# A minibinder at the surface of a GNAT family acetyltransferase

The starting design is a 64-residue minibinder against an N-acetylglutamate synthase-like GNAT family acetyltransferase from Oikeobacillus pervagus. Every structure here is predicted, and every binding outcome is inferred from those structures, never measured.

Starting binder: MSEEERIRREARELAEDGREGSLDFQLLLAEARRLARREGKRVRLVERRTPSGDPYPDIVFEPV

Target: MLKTIRKASEKDVDRIMKFLQEAKVSTADVDSQLHPFLLLESDNGEVLATLGIHMQEGKGLLRSLVISPCVEQYEVVALFREAFKFAVEERLEKIYLYTKLNSAVDFFHLLGFQKVDVDDSPSFVKSYKQFSEAILMEKSFSV

The predicted pose of the binder on its target:
Amino acid sequence: MLKTIRKASEKDVDRIMKFLQEAKVSTADVDSQLHPFLLLESDNGEVLATLGIHMQEGKGLLRSLVISPCVEQYEVVALFREAFKFAVEERLEKIYLYTKLNSAVDFFHLLGFQKVDVDDSPSFVKSYKQFSEAILMEKSFSV
Amino acid sequence: MSEEERIRREARELAEDGREGSLDFQLLLAEARRLARREGKRVRLVERRTPSGDPYPDIVFEPV
């Protein structure tokens, strides 16, 4: 199966919403704010994975990751690397994500993220913190 | 505790905290799928209930 990664457009909204709903992931970022999404697709045009990028004031917050069963680890890594390319193209200074699992922290360290203090992050990033034990991670870009 | 038992416990804990759709749950599910492939098994999400009756997605490892 050939798989490709691309930026979603407005034509993809219903497909993304259905994919997120089936995974019990919030659809608020898709419907109301038109935030960018990256899609991993099959050669048949089926959505296999999503990653949302909420952008504000030169910063980004990664959200709404969903990964279908047929997606391999190297394809998950590729999805994040495409998000980094998108961030550079959009001239983002930094991107963020929240996690609470130590194994995820290790994975994101390998991708160039580092733990940072939530209090030092942009206000829109703080507003997405949903639980007190969440670890905020940051990746910086030279732009 | 086996890797399967750890993964299932962490997934249940995320779900009980309302985190079944989180980035963490997705990465844990991907880890489960990699483990299953190494061991000749498959992963299936099965709706189960806690003793208090709350639904959660259990990650079940099955022989292929």

The binder's helix 2 lies across the target's L65 to P69 stretch and reaches target T99, F107 and F108. Helix 1 and the connecting loop sit near target K100 and F131. Each candidate edits the incumbent, the best binder so far. Residues belong to the binder unless marked as the target's.

## Helix 2 and the loop before it

Q: Is Q26->M worth pursuing for binding?

A: No, it is predicted to bind worse. In helix 2, Q26 rests against target L65 and V66 and hydrogen-bonds to the target I67 backbone. Methionine lacks the amide for that bond, a likely reason the variant finds no reliable placement.

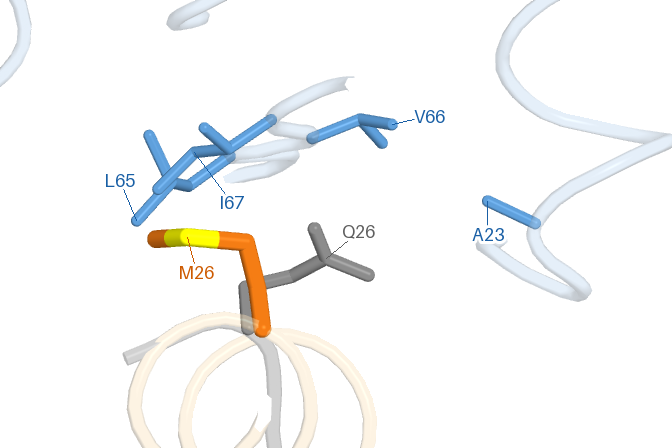
Q26->M beside target L65, V66 and I67, with the old side chain gray, the new one orange and target residues blue. Here and below, any dashes link polar atoms that lie close in one sampled model; the text follows the consensus of the predictions, so the two can differ.

Q: Is G21->D deleterious to binding?

A: No, it is predicted to be highly advantageous and becomes the incumbent. The loop glycine grazes target K24 and V25, while aspartate brushes target V25, S26, R63 and Q130, and D17 gains contact with target F131. Such light contacts hardly explain the gain, though a negative charge near target R63 or a less flexible loop may help.

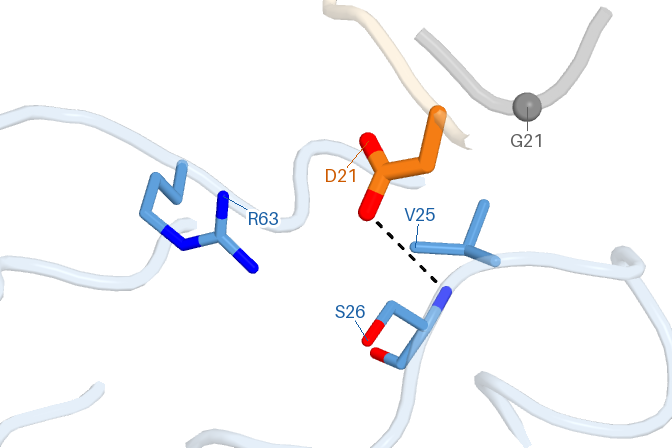
G21->D near target V25, S26 and R63.

Q: Is R33->V bad news for binding?

A: Yes, predicted binding suffers badly. From helix 2, R33 hydrogen-bonds to the target I67 backbone and leans on target P69. Valine is short and its side chain cannot donate a hydrogen bond, which may be why no convincing complex emerges.

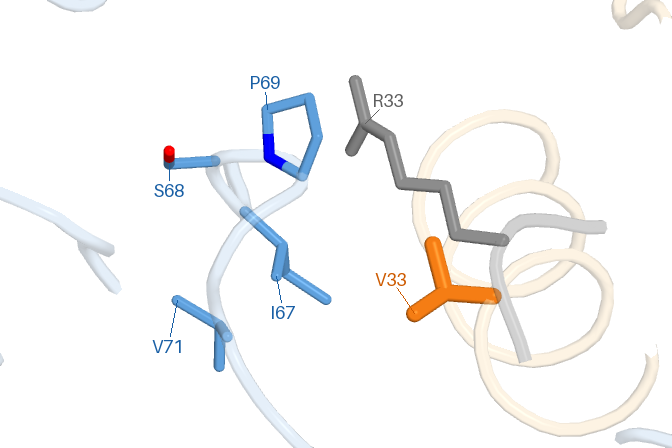
R33->V beside target I67, S68 and P69.

Q: Do R19->W and E20->K together give better affinity than the incumbent has?

A: Yes, predicted affinity is better, and both are carried forward. In the loop, R19 touches target K100 and F131, whereas W19 lies against target K24. Position 20 stays peripheral, skimming target K24 and V25 instead of target S26. D24 also gains a hydrogen bond to the target L101 backbone. The loop may sit more favorably, but neither edit can be credited alone.

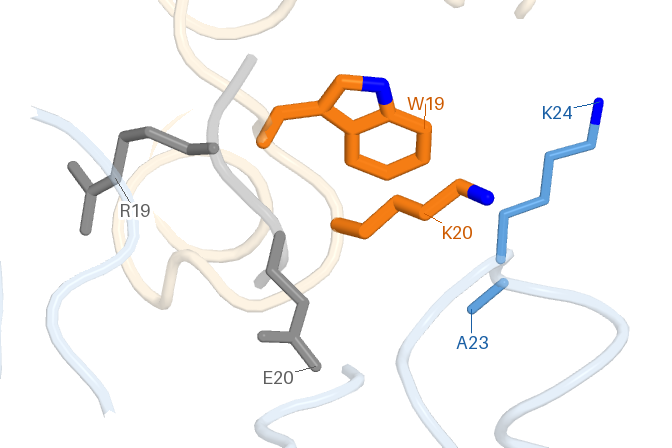
R19->W and E20->K near target A23 and K24.

Q: Does D24->E weaken the interaction?

A: Yes, the modelled interaction weakens greatly. Early in helix 2, D24 hydrogen-bonds to target T99 and the backbone of target K100 and L101. Glutamate keeps the charge, yet yields no dependable pose. Its extra carbon probably pushes the carboxylate out of register with these partners.

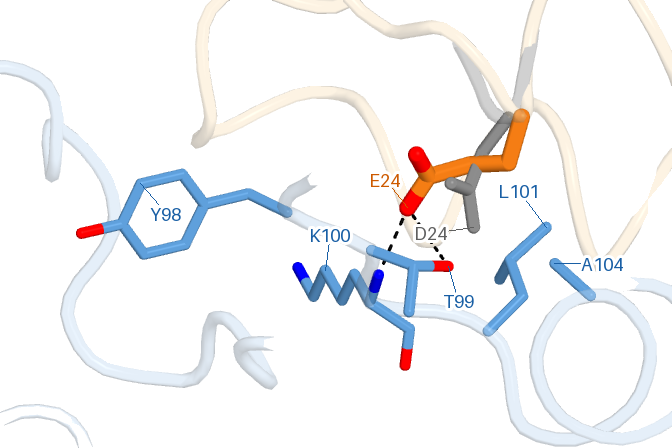
D24->E beside target T99, K100 and L101.

Q: Is L27->Q worth pursuing for binding?

A: No, it is predicted to bind far worse. L27, on helix 2, nestles against target L65, F107 and F108. A polar amide is presumably a poor match for this hydrophobic patch, and the variant cannot be placed with confidence.

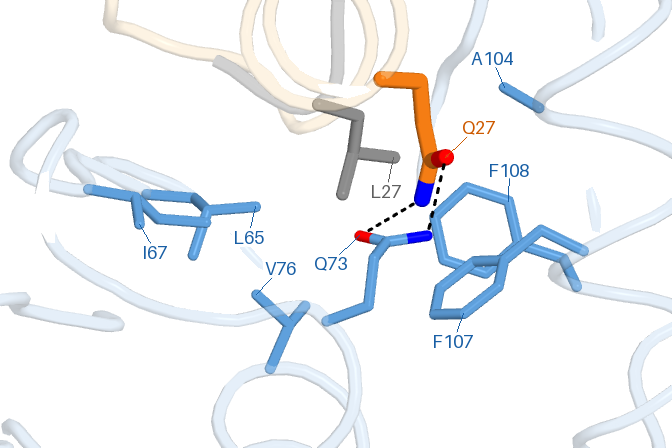
L27->Q facing target L65, F107 and F108.

## Around target L101 and the flanking loops

Q: Are E10->D and L14->R together deleterious to binding?

A: Yes, the pair is predicted to be deleterious. Both sit in helix 1. D10 keeps the contact E10 has with target L101, but R14 trades leucine's contacts with target K100 and L101 for target F131. L23 also loses touch with target L97. Lost nonpolar packing is a plausible cause, though the edits are not separated.

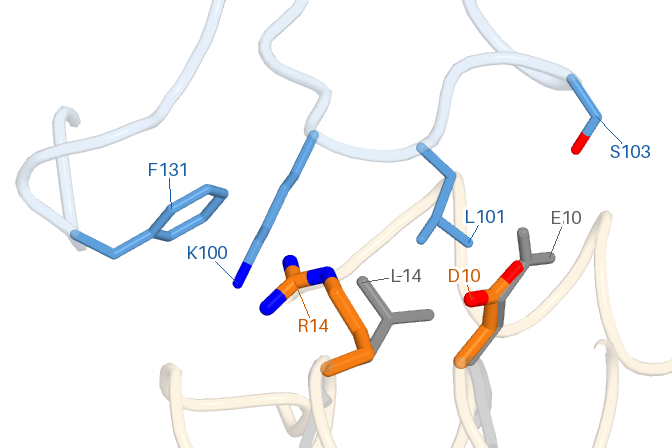
E10->D and L14->R near target K100, L101, S103 and F131.

Q: Is L28->Y bad news for binding?

A: Yes, computed binding drops sharply, with no trustworthy pose. L28 in helix 2 presses against target L101, and tyrosine's larger, rigid ring may not fit that space.

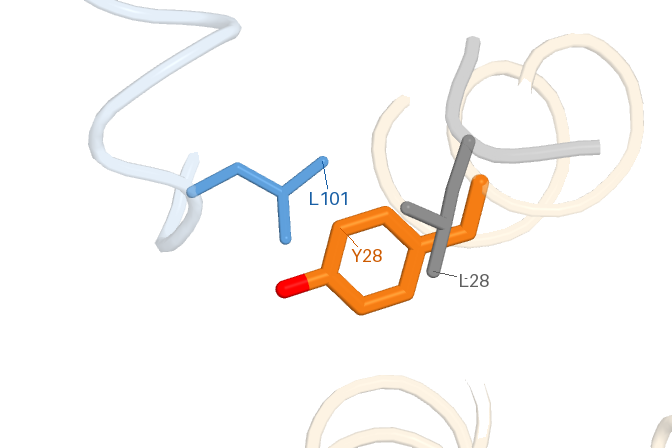
L28->Y beside target L101.

Q: Does D21->G give better affinity than the incumbent has?

A: No, predicted affinity is much poorer. In this incumbent, D21 hydrogen-bonds to target Q130 and the target S26 backbone. Glycine merely grazes target K24 and V25. The reversal agrees with the earlier gain from aspartate and suggests that it helps hold the loop against the target.

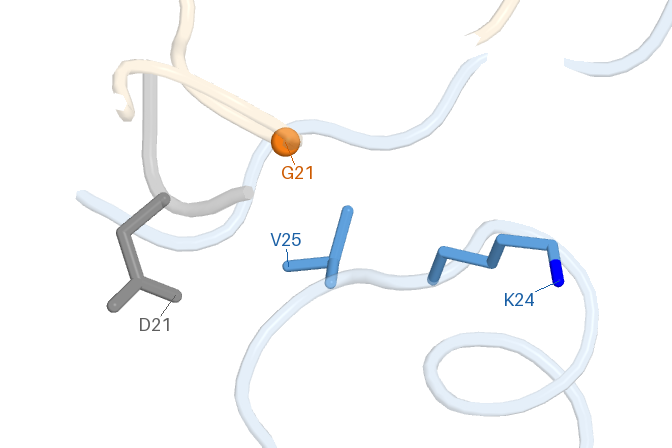
D21->G near target K24 and V25.

Q: Does R33->T weaken the interaction?

A: Yes, the predicted interaction is far weaker. Threonine still touches target P69 but loses the hydrogen bond to the target I67 backbone. Taken with the valine result, this suggests that the position needs arginine's long reach to that backbone.

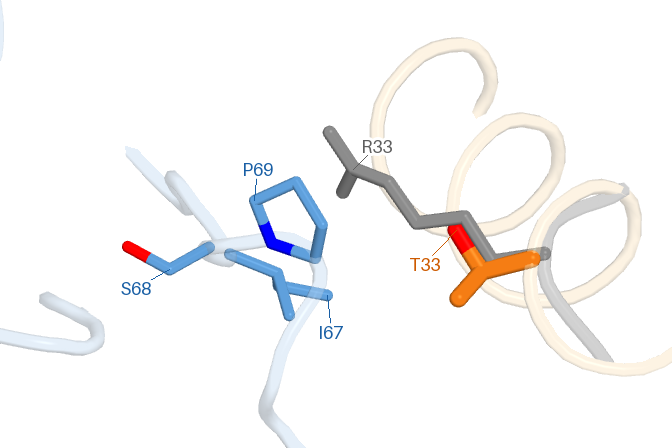
R33->T beside target I67, S68 and P69.

## Facing target K100 and F131

Q: Is the pair D21->E and D24->N worth pursuing for binding?

A: No, it is predicted to bind far worse and has no reliable placement. One edit lengthens the side chain bonded to target S26 and Q130. The other removes the charge facing target T99 to L101. Either could be responsible.

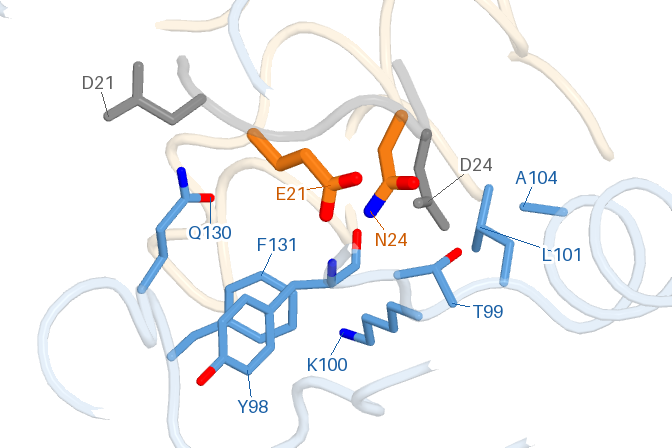
D21->E and D24->N near target T99, K100, L101, Q130 and F131.

Q: Is D17->A deleterious to binding?

A: No, it is predicted to be about neutral, so the incumbent stays. Alanine at this loop position keeps contact with target K100 and F131. It gives up a salt bridge to target K100 but also removes a negative charge close to target E133. The two effects may cancel.

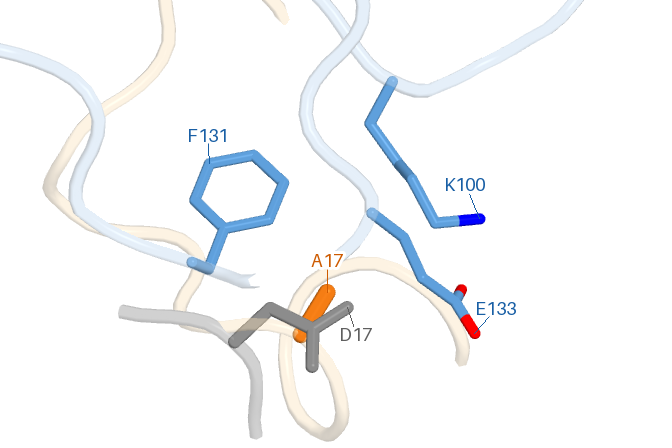
D17->A near target K100, F131 and E133.

Q: Is D24->L bad news for binding?

A: Yes, modelled binding suffers severely, and no credible complex forms. Leucine branches like aspartate, but its side chain cannot hydrogen-bond. It would likely leave the polar groups of target T99 to L101 without partners.

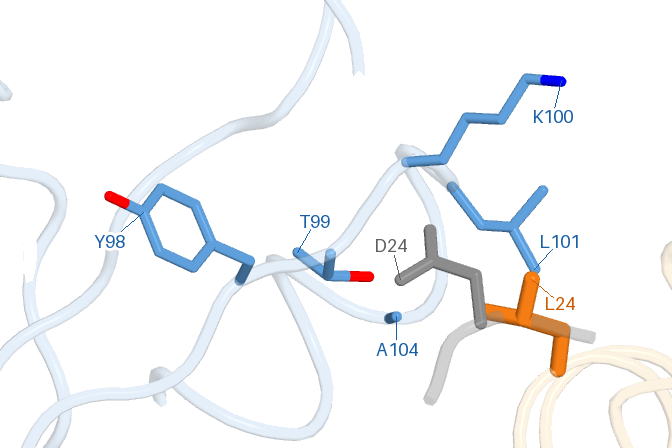
D24->L beside target T99, K100 and L101.

Q: Do L14->V and K20->I together give better affinity than the incumbent has?

A: No, predicted affinity is much poorer. V14 no longer reaches target L101 and scarcely meets target K100, while D24 loses its bond to the target L101 backbone. The apparent gains do not compensate: I20 settles against target V25, D21 forms a salt bridge with target R63, and D17 is no longer close to target E133. Both candidates that replace L14 lose its contact with target L101, but each carries a second edit, so blame remains uncertain.

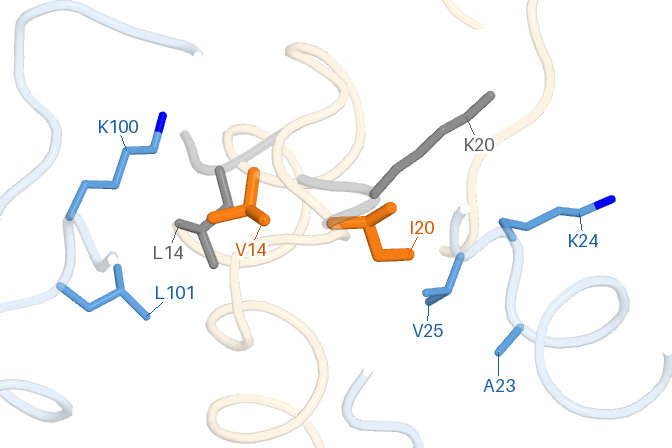
L14->V and K20->I near target K24, V25, K100 and L101.

Q: Does G18->L weaken the interaction?

A: Yes, it is predicted to weaken it. G18 makes no lasting target contact, and leucine only brushes target Q130, so contacts explain little. The loop may need a backbone shape that glycine adopts more easily.

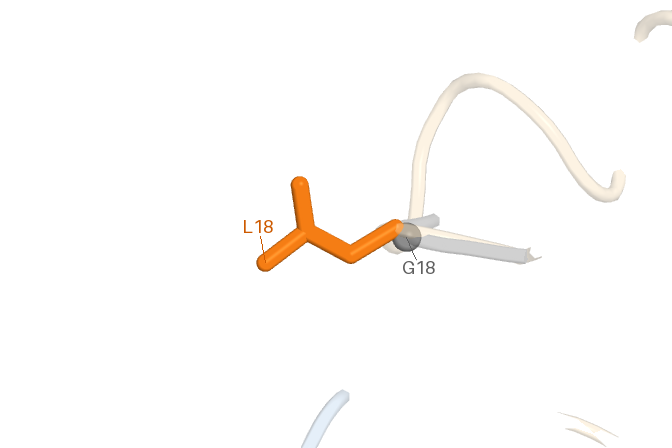
G18->L, with no target residue close enough to draw.

## Along helix 2 and into the strand

Q: Is the pair D24->F and R37->L worth pursuing for binding?

A: No, it is predicted to bind far worse, without a convincing pose. Phenylalanine cannot make D24's hydrogen bonds, and leucine cannot make the salt bridge from R37, late in helix 2, to target E72. The other results at position 24 suggest that edit could suffice, leaving R37's importance unresolved.

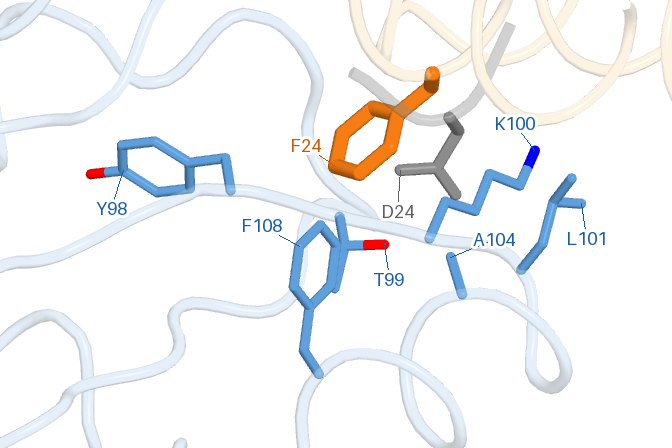
D24->F beside target T99, K100, L101 and F108.

Q: Is D24->N alone deleterious to binding?

A: Yes, it is predicted to be severely deleterious, with no dependable placement. Asparagine matches aspartate's size but replaces one accepting oxygen with a donating NH2 and loses the charge. The site at target T99 to L101 seems to need both the carboxylate and its exact reach. This edit could also account for the earlier result with D21->E.

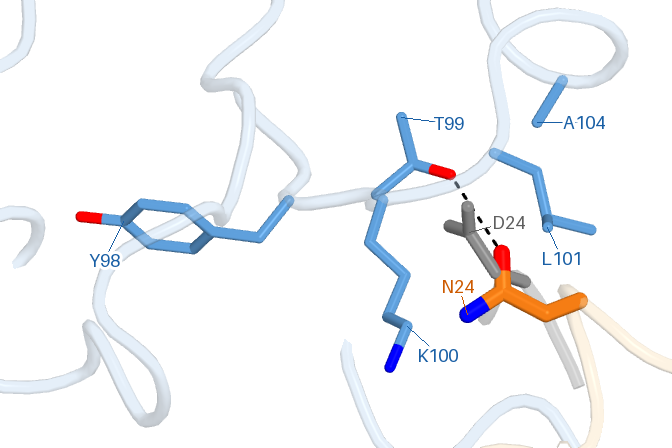
D24->N beside target T99, K100 and L101.

Q: Is L27->A bad news for binding?

A: Yes, predicted binding falls steeply and the pose is uncertain. Alanine is nonpolar but probably too small to fill the space against target L65, F107 and F108. Together with glutamine, it suggests a need for both bulk and hydrophobicity.

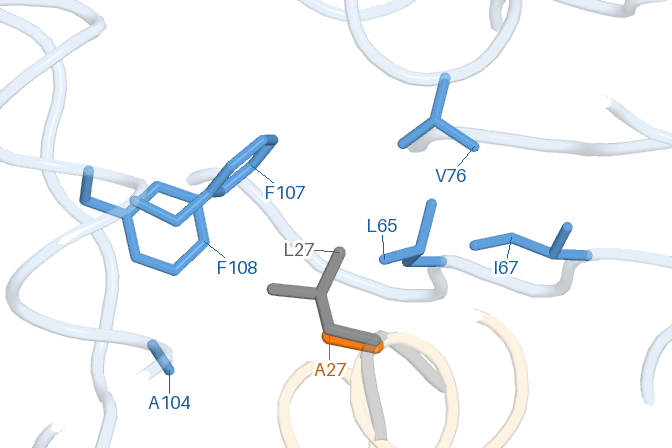
L27->A facing target L65, F107 and F108.

Q: Does T50->N give better affinity than the incumbent has?

A: Yes, predicted affinity is better, and the edit is kept. Neither residue at this strand 1 position makes steady target contact. Elsewhere, E10 gains a hydrogen bond to target S103, E13 gains a backbone hydrogen bond with target K100, and E16 takes over the salt bridge to target K100 from D17. D17 also leaves target F131 and E133. Any effect appears indirect, and the contacts do not reveal how it arises.

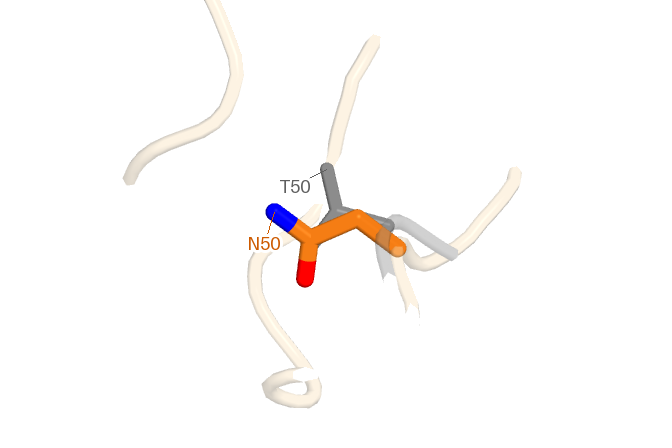
T50->N, with no target residue close enough to draw.

## What this target wants

The best design carries R19->W, E20->K, G21->D and T50->N. It is predicted to bind far better than the start, with a confidently modelled interface.

Final binder: MSEEERIRREARELAEDGWKDSLDFQLLLAEARRLARREGKRVRLVERRNPSGDPYPDIVFEPV

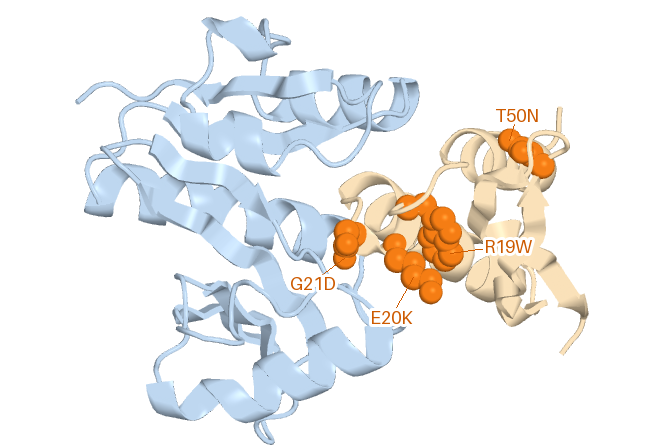
The final complex, with the target pale blue, the binder pale orange and side chains that differ from the start as orange spheres.

The predictions favor an interface carried by helix 2. Position 24 needs aspartate to meet target T99 and the adjoining backbone. Position 27 needs a leucine-like hydrophobic side chain against target L65, F107 and F108. Q26 and R33 supply long side chains that hydrogen-bond to the target I67 backbone, and leucine suits position 28 better than tyrosine. L23, R34 and R37 also contact the target, but none is tested alone.

In the loop, the predictions favor aspartate over glycine at 21 and glycine over leucine at 18, while 17 tolerates alanine. W19 and K20 are supported only as a pair, L14 only tentatively, and N50 without a direct contact to explain it.

The predictions argue against shrinking 27 or 33, making 27 polar, trading the hydrogen bonds to the target's backbone for nonpolar side chains, and treating glutamate or asparagine as a safe substitute for D24.